Changing a nanobody against translation initiation factor IF-3

The starting design is a 125-residue nanobody that rests mainly by its CDR2 loop against a helix and neighboring residues of bacterial translation initiation factor IF-3. All structures and binding outcomes here are computed, not measured.

Target sequence: MVEVSPNANPPVCKIMDYGRYRYEQTKKKQEAKKKQSTFQVKEIKVRPKTGEHDLQTKIGHIKKFIGRKDKVKVTVIFRGREITLSKLGMSLLEKIAEETEETAMVEQHPKFEGRSLVMILAPR

Starting design: QVQLQESGGGLVQPGGSLRLSCAASGFNLEDYGMSWVRQAPGEGREWVSYIGQFGYHKYYADSVKGRFTIARDNVKNTLYLLMDSLKSDDTAVYYCARERRIYRGGRLIPQPGVWGQGTQVTVSS

The two are predicted to dock like this:
Amino acid sequence: MVEVSPNANPPVCKIMDYGRYRYEQTKKKQEAKKKQSTFQVKEIKVRPKTGEHDLQTKIGHIKKFIGRKDKVKVTVIFRGREITLSKLGMSLLEKIAEETEETAMVEQHPKFEGRSLVMILAPR
Amino acid sequence: QVQLQESGGGLVQPGGSLRLSCAASGFNLEDYGMSWVRQAPGEGREWVSYIGQFGYHKYYADSVKGRFTIARDNVKNTLYLLMDSLKSDDTAVYYCARERRIYRGGRLIPQPGVWGQGTQVTVSS
Repeated sequence: MVEVSPNANPPVCKIMDYGRYRYEQTKKKQEAKKKQSTFQVKEIKVRPKTGEHDLQTKIGHIKKFIGRKDKVKVTVIFRGREITLSKLGMSLLEKIAEETEETAMVEQHPKFEGRSLVMILAPR
Repeated sequence: QVQLQESGGGLVQPGGSLRLSCAASGFNLEDYGMSWVRQAPGEGREWVSYIGQFGYHKYYADSVKGRFTIARDNVKNTLYLLMDSLKSDDTAVYYCARERRIYRGGRLIPQPGVWGQGTQVTVSS
């Protein structure tokens, strides 16, 4: 591969427009920074006995957020005696991970945080 | 490099039992759902069983329900298929697979992925 020296004969128009060039590069940096700062973590809450219709609605929301390149924190909330249903909560999170596998990955495997099971999904 | 190595096949009489193993290397088994697939002579591949990433969902083809058990051991990075009450129709090469799965409408729709060389199971009187 032959390397060409760009300093041999710089164009005059580049020199005259240097102020405009710096402005455009600064604007591109600011726009890239804004895109990064709009990256968010959305939270979806479910119960261990969430019905299939409600679950599919929540999965639809997860897919929408993942498609926008957001992360999704999926939280199974146990109320009262439901805390004894941890296996059902794990199974629910596994189903959510399976149904979103095409576009999302499990960034954080399910773990308890207090009285909740928490899983984090990230876009692929 | 990602590899799957099946073992534990052999010749067995009808009604007998076998345990197949699938050793994974180059990746963590716990990050993936896993399947067993088999291929009888002169036939296409037949899905046998699936186990979910967290081990809570286990599914079986109707032809093996009640006789086969899928399991995973994440410490040993190994997938298992425990086969009981074997029949001549179970004769096949058995493969484990790291498949990209699409779960749609209550069904697991398998997509081909990384899979091993297989282990022969022969059930013969």

Numbering runs sequentially along each chain, not by an antibody scheme. The backbone of binder residues 53 to 57 hydrogen-bonds to target E94, while the binder's F54, Y56 and H57 lie against the surrounding surface. CDR1 reaches target H109, and CDR3 meets the acidic stretch around target E98 and E101. This design is the first lead.

1. What do G to F at position 52 and Q to Y at position 53 do to binding? They impair it, in the prediction. In CDR2, G52 only grazes target E94 and E98, whereas F52 presses against both and A97. Y53 leans on target V106 but lacks Q53's backbone hydrogen bond to E94. Binder R100 gains a salt bridge to target E101, and binder Y50 loses its hydrogen bond to target E98. The new contacts apparently fail to repay the losses.

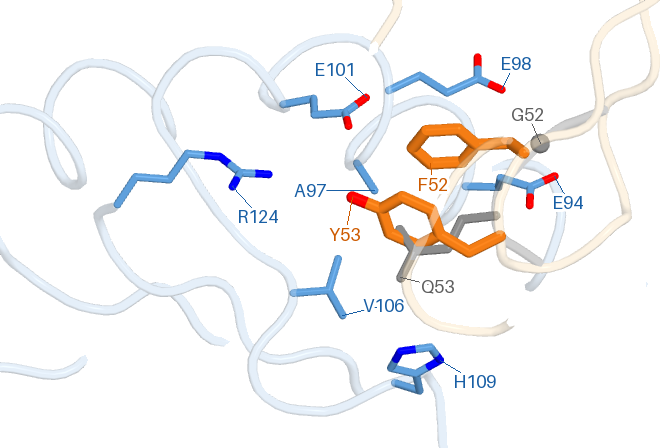
G to F at 52 and Q to Y at 53 near target E94, A97, E98 and V106, with old side chains gray, new ones orange and target residues blue. In every panel, a dashed line is a polar contact in that particular model; a bond that most other predictions lack is treated as absent in the text.

2. If F to Y at position 54 were made, would binding suffer? No, predicted binding improves, and this becomes the current lead. The CDR2 ring leaves target L93, A97, V106 and M119, stays against E94, H109 and P110, and adds contact with M90 and a hydrogen bond to H109. The nanobody shifts, and binder H57 gains a hydrogen bond to target E94. These polar links may outweigh the hydrophobic contact given up.

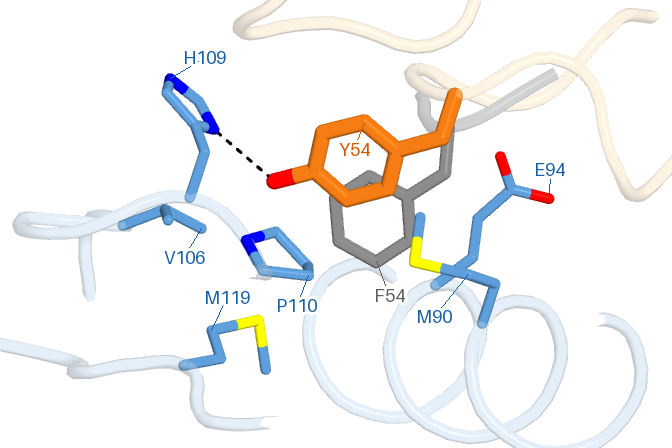
F to Y at 54 near target M90, E94, H109 and P110, with the old binder laid onto the new pose.

3. Before E to I at position 30 and D to N at position 31 go on the order sheet, do they hurt binding? No, they are predicted to help, and both join the current lead. Before and after, CDR1 position 30 rests on target H109 and position 31 hydrogen-bonds to it, although the pose moves. Shedding two negative charges near a glutamate-rich surface may help, but neither change can be credited alone.

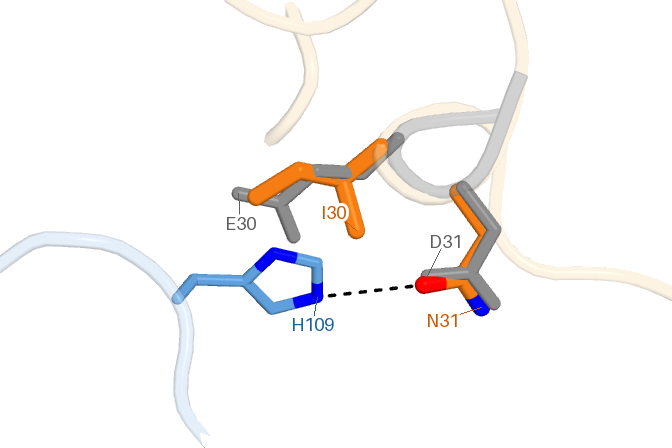
E to I at 30 and D to N at 31 beside target H109.

4. How does binding fare with G to L at position 55 and E to P at position 99? It is predicted to fall sharply. CDR2 position 55 keeps its backbone hydrogen bond to target E94, and CDR3 position 99 still only brushes target E101, so the contacts do not explain the result. Backbone strain is possible, since leucine allows fewer conformations than glycine and proline is especially rigid.

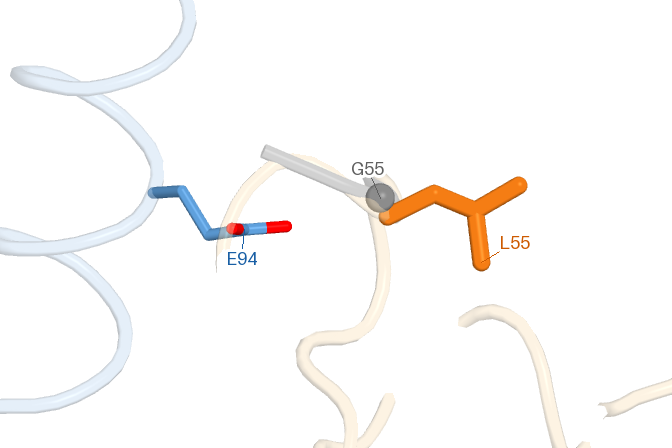
G to L at 55 beside target E94.

5. Would binding suffer with R to A at position 101? No, it is expected to hold steady, and the current lead keeps arginine. In CDR3, R101 lies against target E98 and forms a salt bridge with target E101. Alanine gives up both, but in a shifted pose it still touches E101 and hydrogen-bonds to it through the backbone. The salt bridge seems dispensable, perhaps because water competes for its charges.

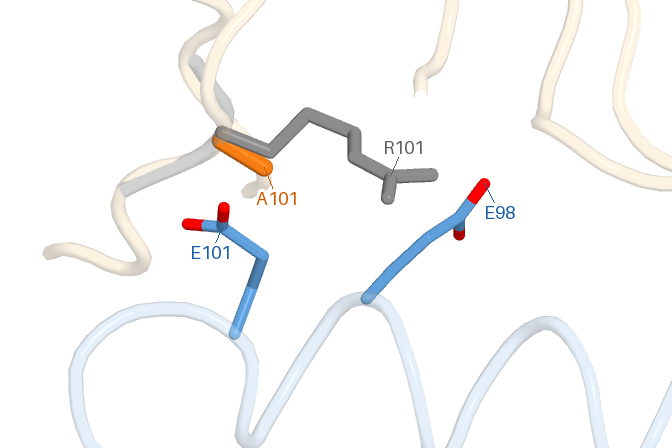
R to A at 101 near target E98 and E101, with the old binder laid onto the new pose.

6. Before ordering Y to W at position 56 with R to N at position 104, should one expect harm? Yes, modelled binding suffers badly. In CDR2, tryptophan keeps tyrosine's contacts with target K87, M90 and S91 and also presses on E94. In CDR3, N104 loses arginine's salt bridge to target E102. The pose moves, and binder Y54 leaves target M90. The larger ring, the lost charge or both could be responsible.

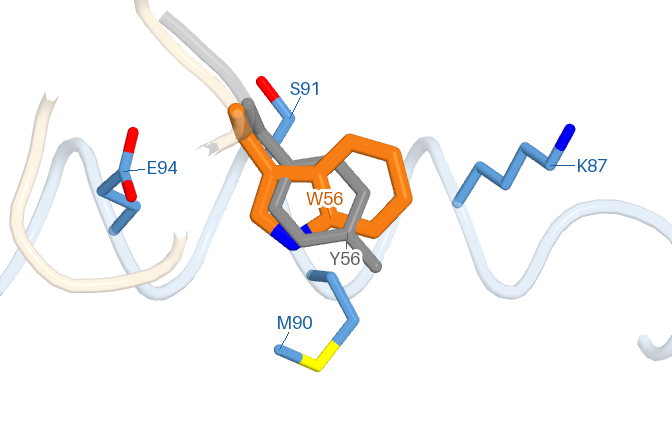
Y to W at 56 near target K87, M90, S91 and E94.

7. Briefly, what does G to S at position 52 do? It greatly impairs predicted binding. Where glycine hardly meets the target, serine touches and hydrogen-bonds to E94. However, the nanobody shifts, and binder H57 loses its hydrogen bonds to target E98 and the S91 backbone. Even a small side chain here appears to disturb the neighboring CDR2 network, so a new hydrogen bond need not be a net gain.

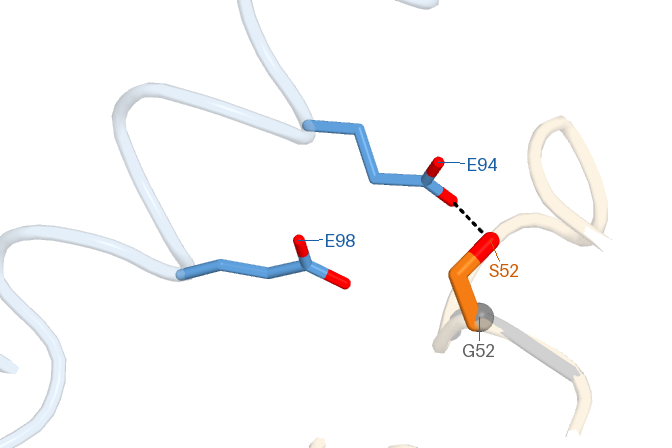
G to S at 52 near target E94 and E98, with the old binder laid onto the new pose.

8. If Y to Q at position 56 and H to N at position 57 were made, would binding suffer? Yes, the computed loss is large. The pose shifts, and Q56 keeps target M90 and S91 but loses K87. N57 still hydrogen-bonds to target S91, yet lacks histidine's bonds to E94 and E98 and its contact with K95. Asparagine seems unable to link successive helical turns as histidine does, though the changes are not tested apart.

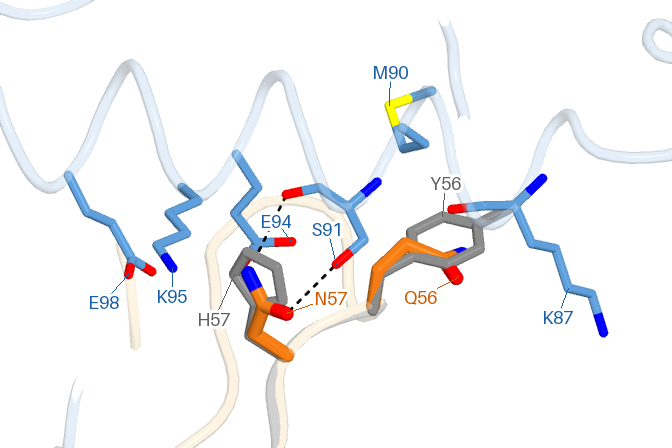
Y to Q at 56 and H to N at 57 near target K87, S91, E94 and E98, with the old binder laid onto the new pose.

9. Before I to S at position 30 and G to T at position 52 are ordered, do they hurt binding? Yes, severely, by prediction. S30 retains little of isoleucine's contact with target H109. T52 fills in against target E94 and E98 and hydrogen-bonds to E94, while the pose moves and binder H57 loses its bond to the target's S91 backbone and its packing against E94 and K95. The resemblance to round 7 suggests that position 52 contributes.

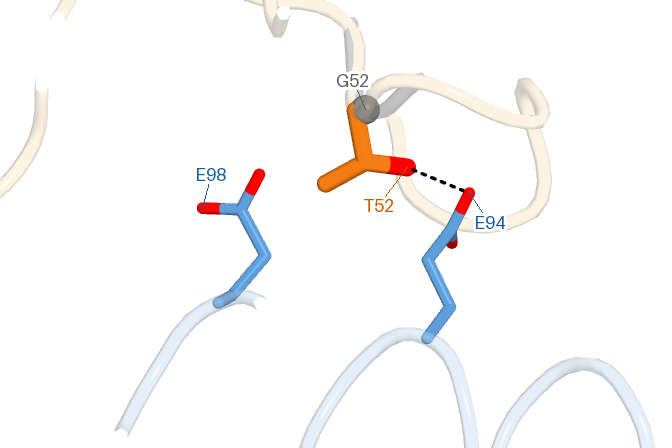
G to T at 52 near target E94 and E98, with the old binder laid onto the new pose.

10. What becomes of binding with Y to F at position 54 and Y to D at position 103? It weakens in the model. F54 returns to the target's hydrophobic patch around V106 and M119, the pose shifts, and neither position 54 nor binder N31 now hydrogen-bonds to target H109. In CDR3, D103 scarcely reaches target E99, where tyrosine rests in the current lead, and its negative charge probably suits this acidic stretch poorly.

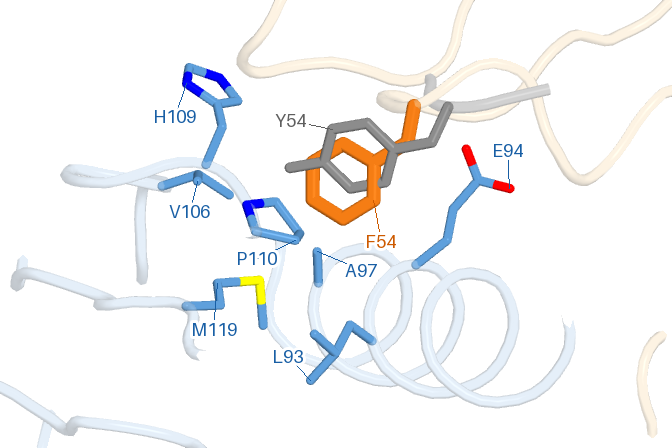
Y to F at 54 near target L93, A97, V106, H109 and M119.

11. Would binding suffer if Y to E at position 50 and G to E at position 55 were made? Yes, it is predicted to suffer greatly. In the current lead's CDR2, Y50 hydrogen-bonds to target E98 and the G55 backbone to target E94. The variant cannot be placed reliably, so its contacts are unknown. Repulsion between the added glutamates and the target's own is a plausible cause.

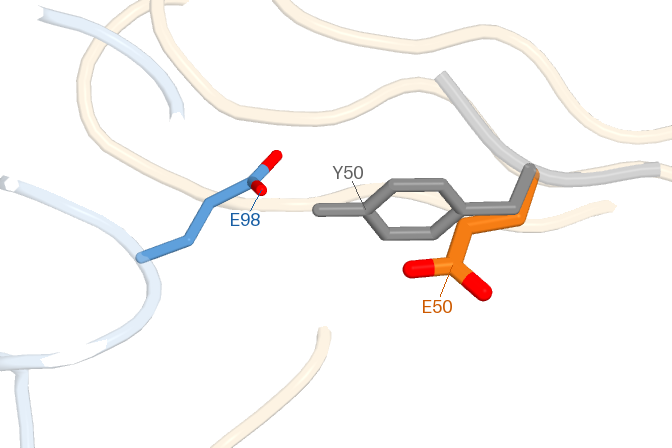
Y to E at 50 near target E98, with the variant laid onto the earlier design's pose.

12. Before Y to F at position 56 and Y to R at position 103 go on order, is there a cost? Yes, predicted binding suffers. F56 preserves tyrosine's contacts with target K87, M90, S91 and E94. R103 loses the ring's contact with target E99 and finds no lasting partner, and as the pose shifts, binder H57 loses its bond to the target's S91 backbone. Opposite charge alone does not seem to secure a salt bridge.

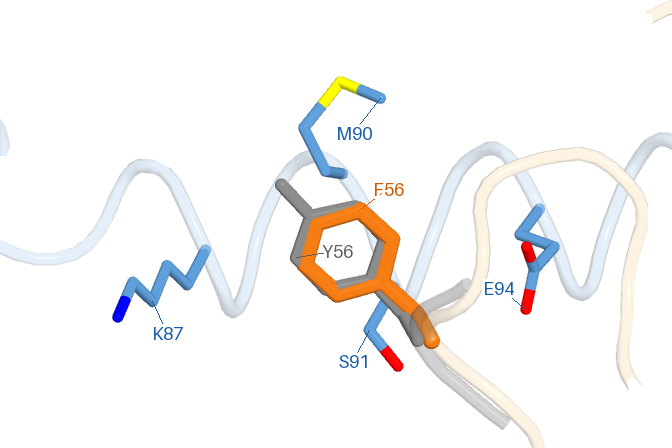
Y to F at 56 near target K87, M90, S91 and E94.

13. In short, how do Y to W at position 32 and Y to F at position 54 affect binding? They are predicted to impair it heavily. Neither ring at CDR1 position 32 holds a stable target contact. F54 again trades its hydrogen bond to target H109 for hydrophobic contacts, the pose moves, and binder H57 loses a hydrogen bond to target E94. This reverses round 2, though the contacts do not reveal what W32 adds to the loss.

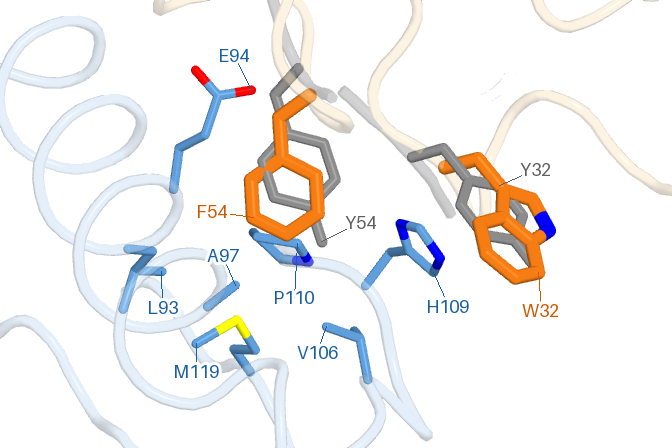
Y to W at 32 and Y to F at 54, with target E94, V106, H109 and M119.

14. If Q to G at position 53 and Y to L at position 56 were made, would binding suffer? Yes, computed binding declines. L56 keeps the same target partners as tyrosine, but the pose shifts and G53 loses the backbone hydrogen bond to target E94. Glycine may leave this part of CDR2 too flexible, although a cost from leucine cannot be excluded.

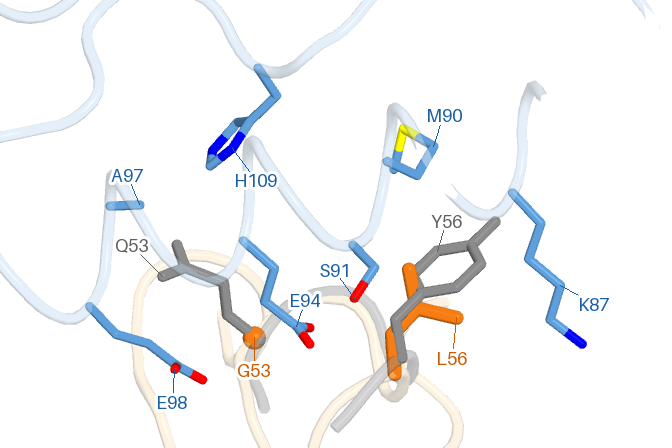
Q to G at 53 and Y to L at 56 near target K87, M90, S91 and E94.

15. Before E to M at position 99 and P to A at position 110 go on the order sheet, do they hurt? No, they help predicted binding, and both enter the current lead. In CDR3, position 99 only skims target E101 either way, and position 110 has no lasting target contact. The pose shifts, bringing binder I102 against target E102. The gain may be indirect, through less negative charge or a loop that settles differently.

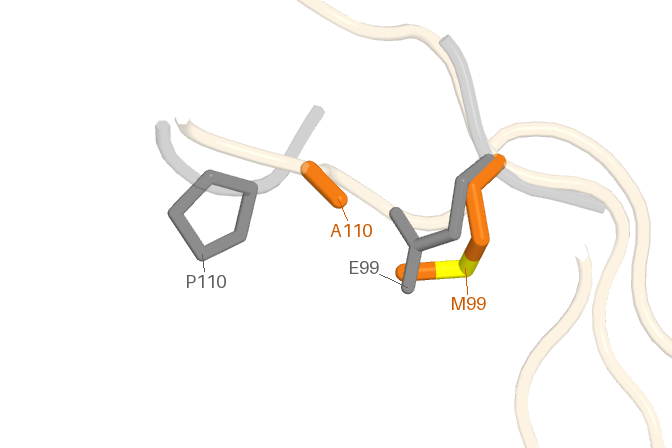
E to M at 99 and P to A at 110, with no target residue near enough to draw.

16. What does Y to I at position 56 do to binding? It has essentially no predicted effect, and the current lead keeps tyrosine. Isoleucine gives up target K87 but lies against M90, S91 and E94, and the backbone hydrogen bond to E94 survives. An aromatic ring therefore appears unnecessary at this CDR2 position.

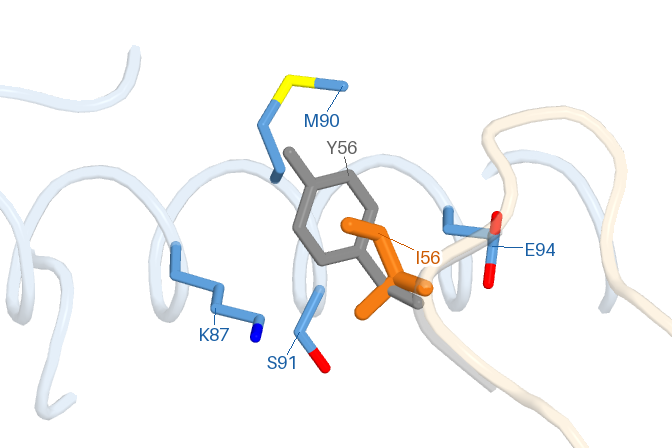
Y to I at 56 near target K87, M90, S91 and E94.

The best design is the lead from round 15, predicted to bind far better than the start and with a confidently modelled interface. It carries E to I at position 30, D to N at position 31, F to Y at position 54, E to M at position 99 and P to A at position 110.

Final design: QVQLQESGGGLVQPGGSLRLSCAASGFNLINYGMSWVRQAPGEGREWVSYIGQYGYHKYYADSVKGRFTIARDNVKNTLYLLMDSLKSDDTAVYYCARMRRIYRGGRLIAQPGVWGQGTQVTVSS

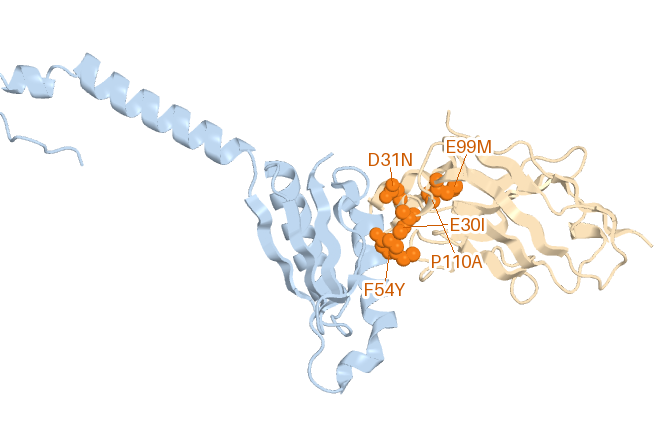
The whole final complex, with the target pale blue, the binder pale orange and side chains that differ from the start as orange spheres.

The predictions favor a binder whose CDR2 backbone gathers around target E94. They prefer glycine at binder position 52 and tyrosine over phenylalanine at 54, where it can hydrogen-bond to target H109. Position 56 accepts tyrosine or isoleucine against target M90 and S91. Binder H57, which links target S91, E94 and E98, looks worth keeping, as do binder Y50, Q53 and G55, though each is changed only in a pair.

Around that core, the predictions favor neutral I30 and N31 together beside target H109, and M99 with A110 in CDR3. Paired changes also suggest keeping the binder's aromatic Y103 on target E99 and its positive R104 by target E102, while binder R101 can lose its charge. They argue against adding a side chain at 52 or 55, placing acidic residues opposite the target's glutamates, and gaining a contact at the expense of the existing CDR2 hydrogen bonds.